The site on Mini-ribonuclease 3 from Cyanophyceae poses a problem of mixed chemistry. Its helices and loops present arginines, carboxylates, aromatic rings and small aliphatic groups, so a binder has to cover nonpolar surface while compensating any charge it takes out of water.

The target sequence is: MLYCLPFPFLQPASLSLAEVRSVSPAALAYIGDAVFELYIRRYCLLPPSRLRDYHQKVVSYVRAETQAEMVRDLYPLLSDDEQAILKQGRNAAAGGPKRINLETYQYATGFEALIGYLYLTDTTRLEELLAQIKFDRSSPDPA

The starting minibinder, 65 residues long, is: MLSDGEKLYEYRQIRKQQALLAYIILKKILPIIKALGDSEETKEAYENVSDLADIAKTDAEYRYP

Folding the sequences together gives this model.
């Protein structure tokens, strides 16, 4: 007799419409932050380097300024539904960011909400979208 | 009453402050190690603490809004 986990862990099944609608845009951004971090850590893992240098490279891609640039570049590829999720995440972003302007923080949070949404609903589409992100040959240093 | 978005922002600020404290402490330790001399053991300790300080600095200064 086989036992299943209460929810998918590594290969998530799609949430129902009711379940997706019950997840706040901030919660979508919260899980999207972790999903994107994992993707970037995998992207940057090779060739191996000192942990310090690996960490700096990862942060250069996950920081809000870079996320905002990425989502602006991806925007023409988004469906109407994906643009709506991005807008919901942008609108849910609140606070007084110190190092960056509010609009940049809003776009970054919107990007994370979109990633969280696609992770929960369509991982094939998530992979397609992430594959379109262009990384410079010489990665920017952390600012 | 804080919205969920405000709570997410404040959580990120908590993490930023944790990294800042770690950086301050590690940065103060470096000159103490340097004062112990130039043995291979002391040089290794200095490099280890320097790497940890750089990791903490990256989070404190760049990772969070």
């Amino acid at each position: 007799m086989l036992y299943c986990l209460p929810f998918p862990f590594l290969q998530p099944a799609s949430l129902s419409l009711a379940e997706v609608r019950s997840v706040s845009p901030a919660a979508l951004a919260y899980i999207g932050d972790a999903v994107f971090e994992l993707y970037i850590r995998r992207y940057c893992l090779l060739p191996p380097s000192r942990l310090r240098d690996y960490h700096q490279k990862v942060v250069s891609y996950v920081r809000a300024e870079t996320q905002a640039e990425m989502v602006r570049d991806l925007y023409p590829l988004l469906s109407d539904d994906e643009q709506a999720i991005l807008k919901q995440g942008r609108n849910a972003a609140a606070g007084g960011p110190k190092r960056i302007n509010l609009e940049t923080y809003q776009y970054a949070t919107g990007f994370e909400a979109l990633i969280g949404y696609l992770y929960l609903t369509d991982t094939t589409r998530l992979e397609e979208l992430l594959a379109q992100i262009k990384f410079d040959r010489s990665s920017p240093d952390p600012a | 009453m804080l919205s969920d978005g405000e709570k997410l922002y404040e959580y990120r600020q908590i993490r930023k402050q944790q990294a800042l404290l770690a950086y301050i402490i590690l940065k103060k330790i470096l000159p103490i190690i340097k004062a112990l001399g130039d043995s291979e053991e002391t040089k290794e300790a200095y490099e280890n603490v320097s790497d940890l300080a750089d990791i903490a600095k990256t989070d404190a200064e760049y990772r969070y809004p």

All structures and outcomes here are model predictions, and none comes from an experiment. Each design is made from the best design so far and compared with it. Residues belong to the binder unless marked as the target's.

## Design 1: Helix 1

D4P+L8M+R12S is predicted to make the binder inferior to the starting design at holding the target. Pro4 loses the hydrogen bond from Asp4 to target Ser24, and Ser12 gives up Arg12's salt bridge to target Glu112 and hydrogen bond to target Tyr105. Met8 settles against target Tyr30, apparently too little to repay the lost polar contacts.

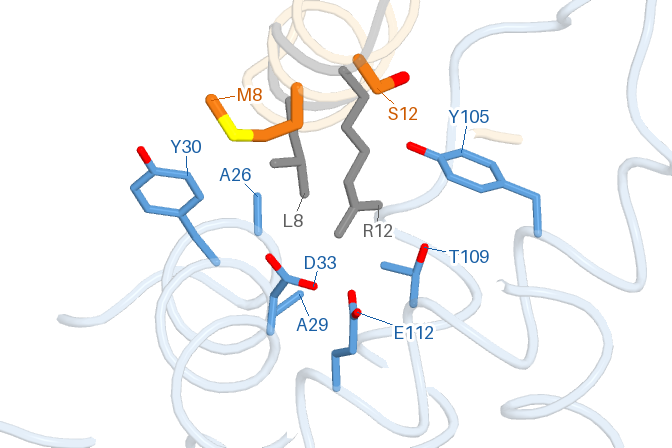
L8M and R12S near target Tyr30, Tyr105 and Glu112, with old side chains gray, new ones orange and target residues blue. Dashes in these pictures mark polar contacts in a single prediction; the text counts only contacts that most of the models share.

## Design 2: Both helices

Predicted affinity after D4Y+D51Y+T58K is sharply reduced, and the binder can no longer be placed reliably. Asp51 had paired with target Arg50 and Arg52, while Thr58 lay against target His55, Gln56 and Val59. Removing an acid and adding a lysine along this basic stretch is plausibly unfavorable, though Tyr4 may contribute.

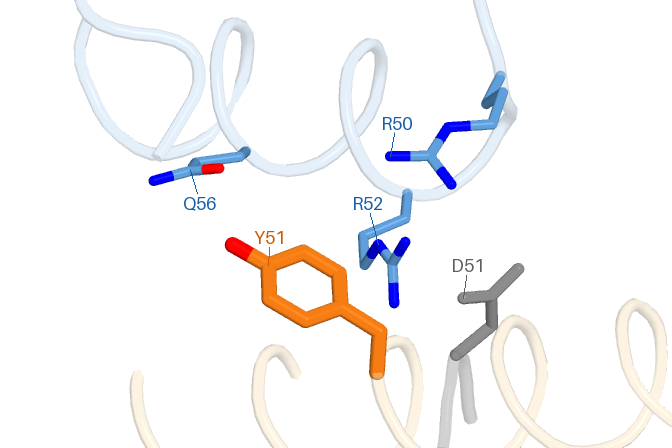
D51Y beside target Arg50, Arg52 and Gln56.

## Design 3: Loops and helix 2

With S3I+D51E+Y64A introduced, computed affinity falls steeply, and no dependable complex emerges. Ser3 had no lasting contact, Glu51 lengthens the acid facing target Arg50 and Arg52, and Tyr64 had bonded to target Arg99 through backbone. These contacts do not identify the cause.

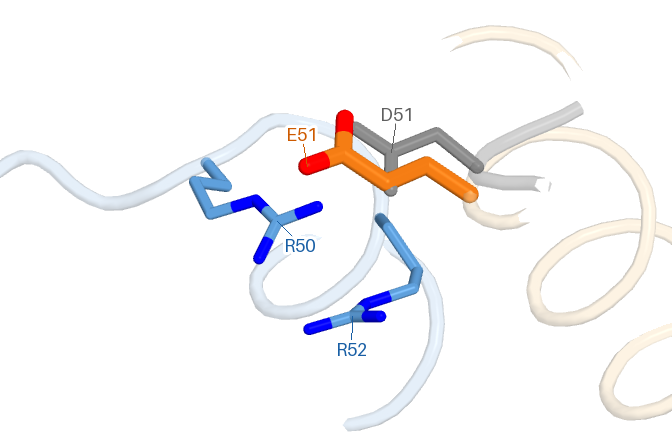
D51E, overlaid on the earlier pose, with target Arg50 and Arg52.

## Design 4: Position 63

Should R63I be adopted, the target is expected to be held far more weakly. The binder's Arg63 forms a salt bridge with target Glu37 and rests on target Val59, despite the nearby positive charge of target Arg41. With isoleucine the binding mode becomes uncertain, suggesting that the salt bridge outweighs that repulsion.

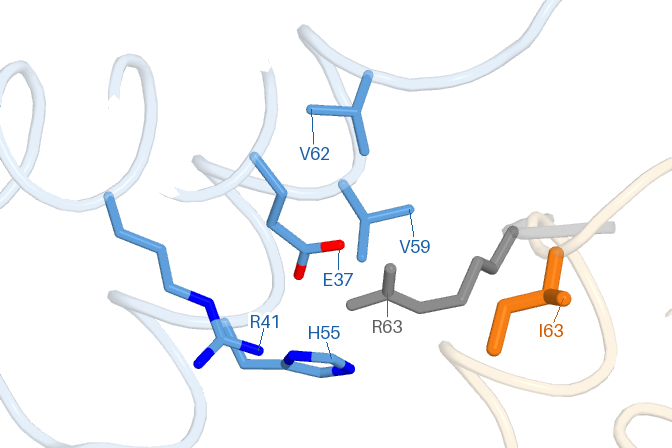
R63I among target Glu37, Arg41 and Val59.

## Design 5: The C-terminus

Per the model, P65L probably boosts affinity, and it is carried forward. Pro65 touched target Ile100 and Tyr105, whereas leucine lies across target Ala64, Asn101, Thr104 and Tyr105. Its longer, more flexible side chain likely fills this patch better. Tyr62 also gains a backbone hydrogen bond to target Arg63, although Tyr9 loses its bond to target Gly96.

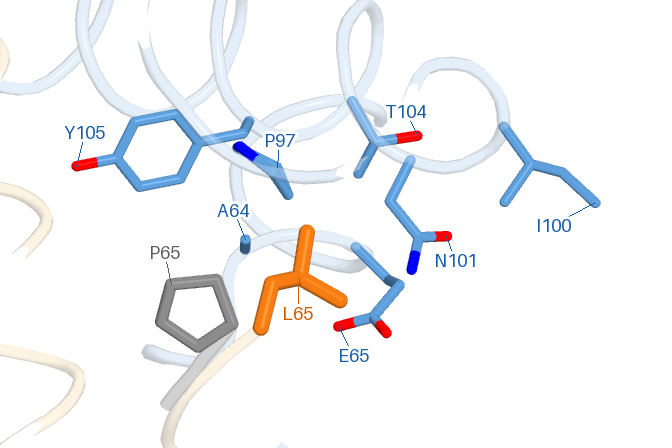
P65L with target Ala64, Ile100, Asn101, Thr104 and Tyr105.

## Design 6: Methionine at 63

After R63M, the binder shows a large predicted loss in affinity relative to the best design so far, and its placement is unresolved. Methionine is long and flexible like arginine but cannot form a salt bridge with target Glu37. Nonpolar bulk alone seems insufficient here.

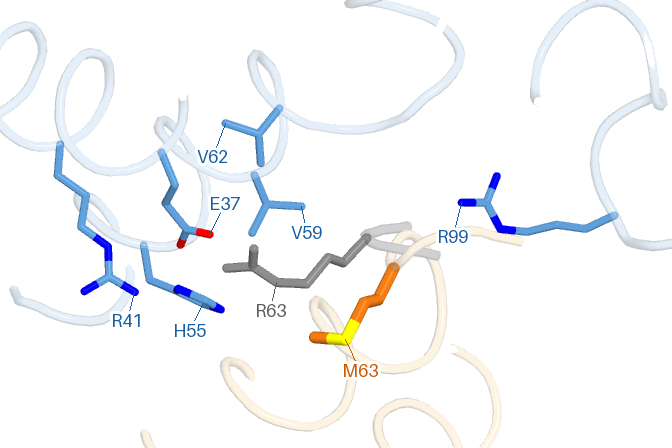
R63M near target Glu37, Arg41 and Val59.

## Design 7: Redistributing charge

L20K+D54Y+Y62E is expected to make the binder superior to the best design so far, and all three mutations are kept. Tyr54 trades a salt bridge with target Arg52 for packing against both that arginine and target Gln56. Glu62 keeps the backbone bond to target Arg63 but loses the ring's packing, and Lys20, like the leucine before it, makes no lasting contact. Broader packing at 54 could help, but its share is not isolated.

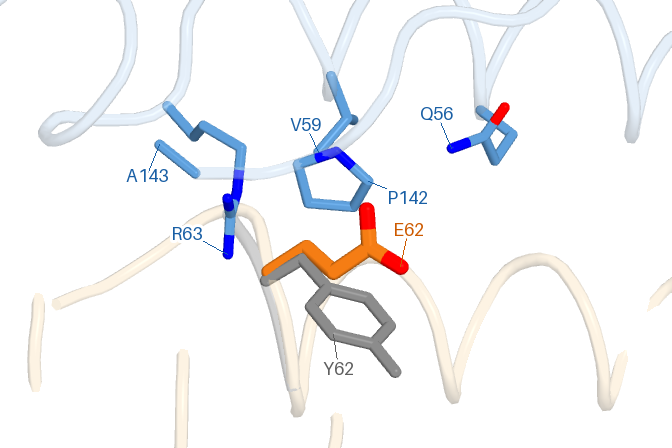
Y62E with target Val59, Arg63 and Ala143.

## Design 8: Along helix 2

Modelled affinity after Y54Q+D59H+E62W is greatly reduced, with no trustworthy bound arrangement. The mutations remove the ring lying on target Arg52 and Gln56, replace the aspartate bonded to target His55, and add bulk beside target Arg63. Any of these could be responsible.

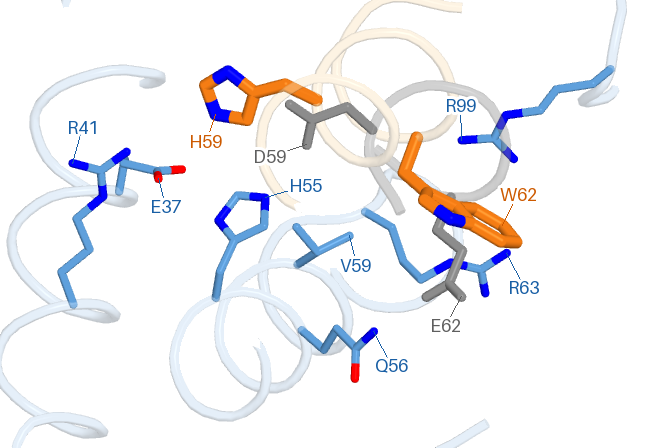
E62W and D59H near target His55, Val59 and Arg63.

## Design 9: Serine at 51

With D51S introduced, predicted affinity falls. Serine only grazes target Arg52, where aspartate formed salt bridges with target Arg50 and Arg52. As a lone mutation, this argues that negative charge is useful opposite those arginines.

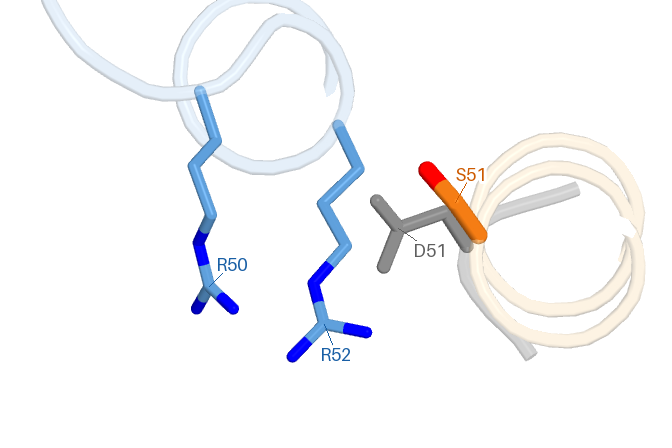
D51S facing target Arg50 and Arg52.

## Design 10: Tyrosines and a serine

Should Y9F+Y11D+S50N be adopted, the target is expected to be held about equally tightly, so the mutations are not kept. Phe9 still covers target Gly96, Pro97 and Tyr105, suggesting that the ring matters more than its hydroxyl. Positions 11 and 50 are marginal to the interface before and after.

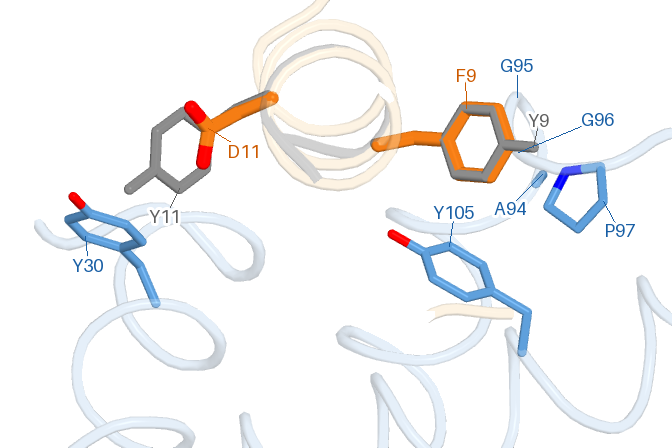
Y9F and Y11D with target Tyr30, Gly96, Pro97 and Tyr105.

## Design 11: Glutamates and a threonine

Per the model, E6A+E10R+T58V probably raises affinity, and this becomes the best design so far. Val58 meets target His55, Gln56 and Val59 just as threonine did, but a methyl in place of a hydroxyl may be cheaper to bury. Ala6 only brushes the target and Arg10 has no stable contact, yet either could act through helix stability or overall charge.

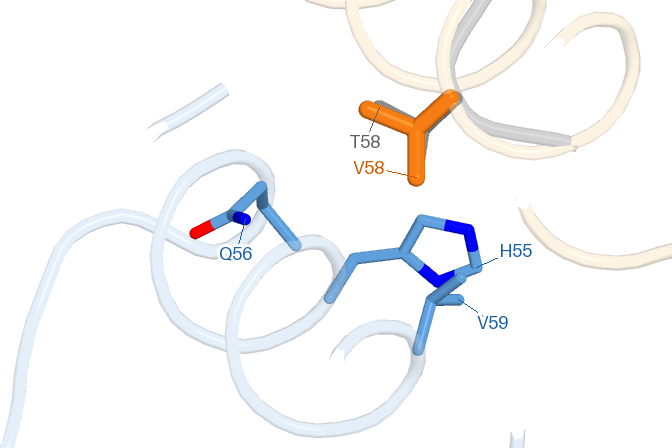
T58V against target His55, Gln56 and Val59.

## Design 12: Positions 6, 47 and 55

After A6V+E47Q+I55L, the binder shows a large computed loss in affinity. Leu55 keeps isoleucine's neighbors, target Leu51, Arg52 and His55, while Val6 reaches target Gly95 and Gln47 stays peripheral. Asp51 loses its salt bridge to target Arg50, but Arg12 gains one to target Asp33, as does Glu62 to target Arg63. The contacts do not readily explain so large a drop.

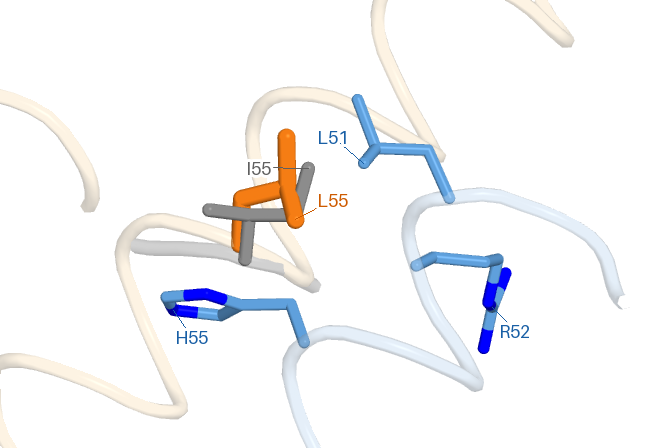
I55L against target Leu51, Arg52 and His55.

## Design 13: Moving an arginine

G5R+R12A+E62N is predicted to make the binder far inferior to the best design so far. Ala12 cannot reach target Glu112 or Tyr105, and Leu65 slips from target Ala64 and Thr104. Arg5 leans on target Ala92, and Asn62 keeps the backbone bond to target Arg63. As in design 1, removing Arg12 is the likeliest cause, though neither design isolates it.

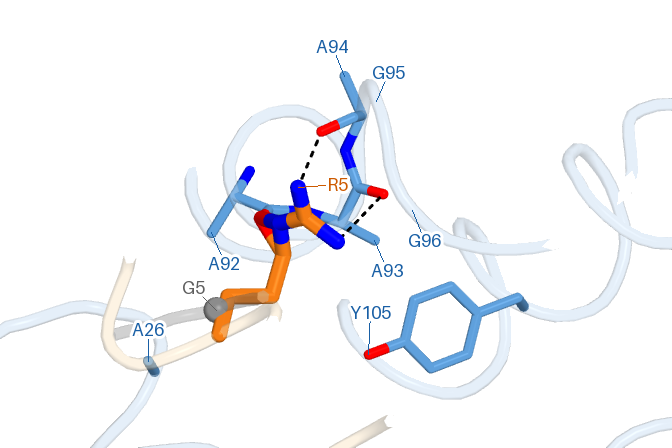
G5R near target Ala26, Ala92 and Gly95.

## Design 14: Leucine at 62

Predicted affinity after E62L is essentially unchanged, and Glu62 stays. The hydrogen bond to target Arg63 uses the backbone, so leucine preserves it. The glutamate's charge therefore seems dispensable.

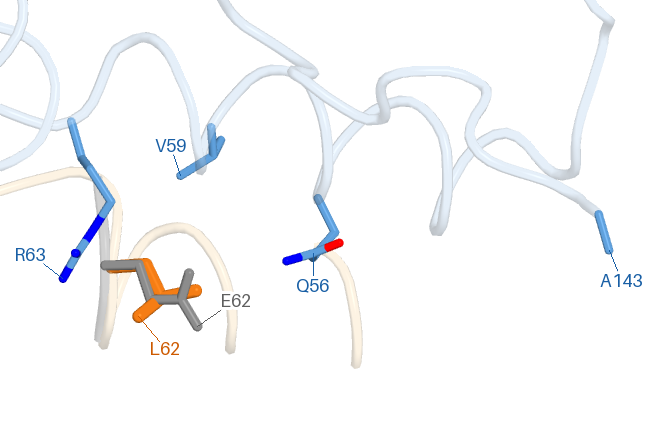
E62L beside target Gln56, Val59 and Arg63.

## Design 15: Adding rings

With E47D+D51Y+L65F introduced, modelled affinity falls sharply. Phe65 extends its reach to target Glu65 and Pro97, while Asp47 makes no steady contact. Tyr51 lies on target Leu51 and Arg52 without aspartate's salt bridges, and Glu62 loses its backbone bond. The extra packing apparently cannot replace these polar contacts, or the larger ring at 65 may itself fit poorly.

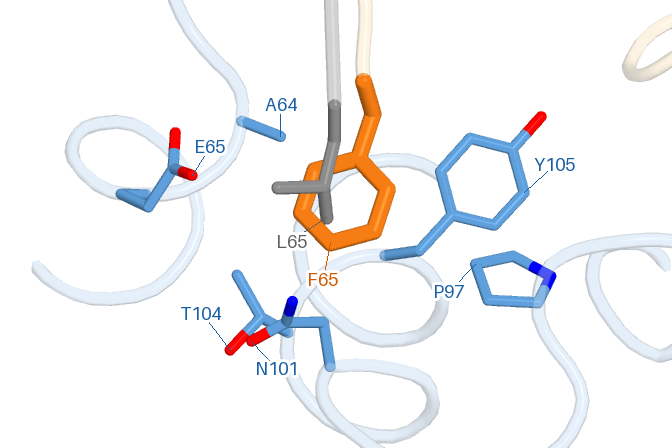
L65F among target Ala64, Glu65, Pro97 and Tyr105.

## Design 16: Positions 55, 62 and 63

Should I55F+E62R+R63K be adopted, the target is expected to be held much more weakly, with no well-defined complex. Lys63 retains the charge but lacks arginine's reach and hydrogen-bonding geometry for target Glu37. Repulsion between Arg62 and target Arg63, or crowding by Phe55, could matter as much.

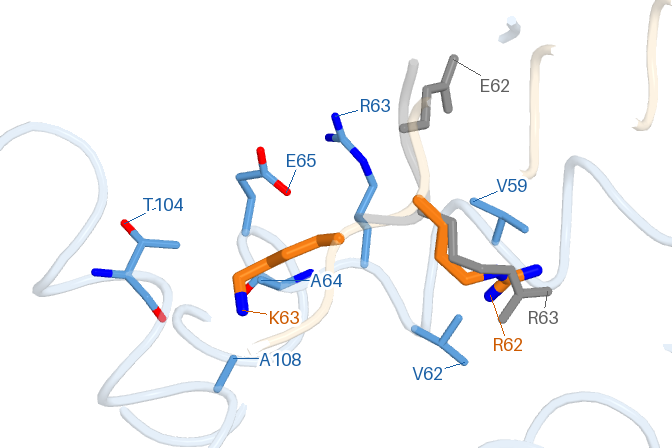
R63K and E62R, overlaid on the earlier pose, near target Val59, Arg63 and Glu65.

## Design 17: Alanine at 8

Per the model, L8A probably lowers affinity a great deal. Leu8 rested on target Tyr30, whereas alanine merely skims target Tyr105. Arg12, a helical turn away, also loses its bonds to target Tyr105 and Glu112, so leucine may hold helix 1 where that arginine can engage.

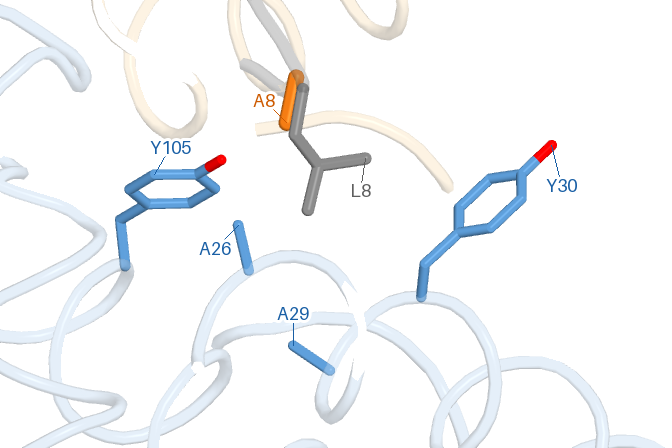
L8A with target Ala26, Ala29, Tyr30 and Tyr105.

## Design 18: Exchanging polarity

After L8E+E47V+D51I, the binder shows a large predicted loss in affinity and cannot be positioned with confidence. Glu8 puts a charge where leucine met target Tyr30, and Ile51 removes the acid facing target Arg50 and Arg52. Both look mismatched, consistent with the single mutations at these positions, while Glu47 had been peripheral.

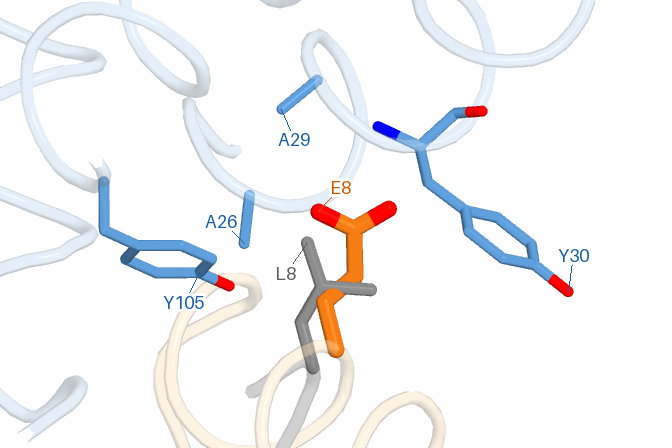
L8E, overlaid on the earlier pose, near target Ala26, Ala29 and Tyr30.

## What the target asks of a binder

The best overall is design 11, which carries E6A+E10R+L20K+D54Y+T58V+Y62E+P65L and is predicted to bind far better than the start.

Its sequence is: MLSDGAKLYRYRQIRKQQAKLAYIILKKILPIIKALGDSEETKEAYENVSDLAYIAKVDAEERYL

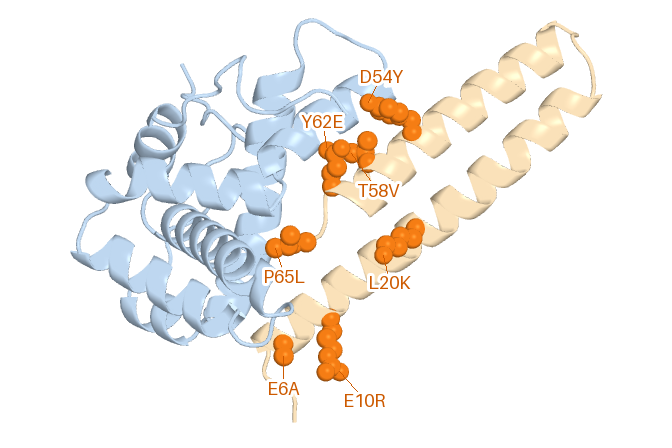
The final complex, with the target pale blue, the binder pale orange and side chains that differ from the start as orange spheres.

The predictions favor matched charges supported by nonpolar packing. On helix 1, that means leucine at 8 against target Tyr30, an aromatic ring at 9 over target Pro97 and Tyr105, and probably arginine at 12 for target Glu112. On helix 2, they favor aspartate at 51 for target Arg50 and Arg52. Tyr54, Ile55 and Val58 then cover the target helix from Leu51 to Val59, and Asp59 bonds to target His55, though none of these four is tested alone. The tail does best with arginine at 63 for target Glu37 and leucine at 65 against target Thr104 and Tyr105.

Positions 11 and 50 appear tolerant, and 62 accepts glutamate or leucine. The predictions disfavor shrinking Leu8, neutralizing Asp51 or replacing the binder's Arg63 with a nonpolar residue, and added packing does not rescue the designs that give up the charge at 12 or 51.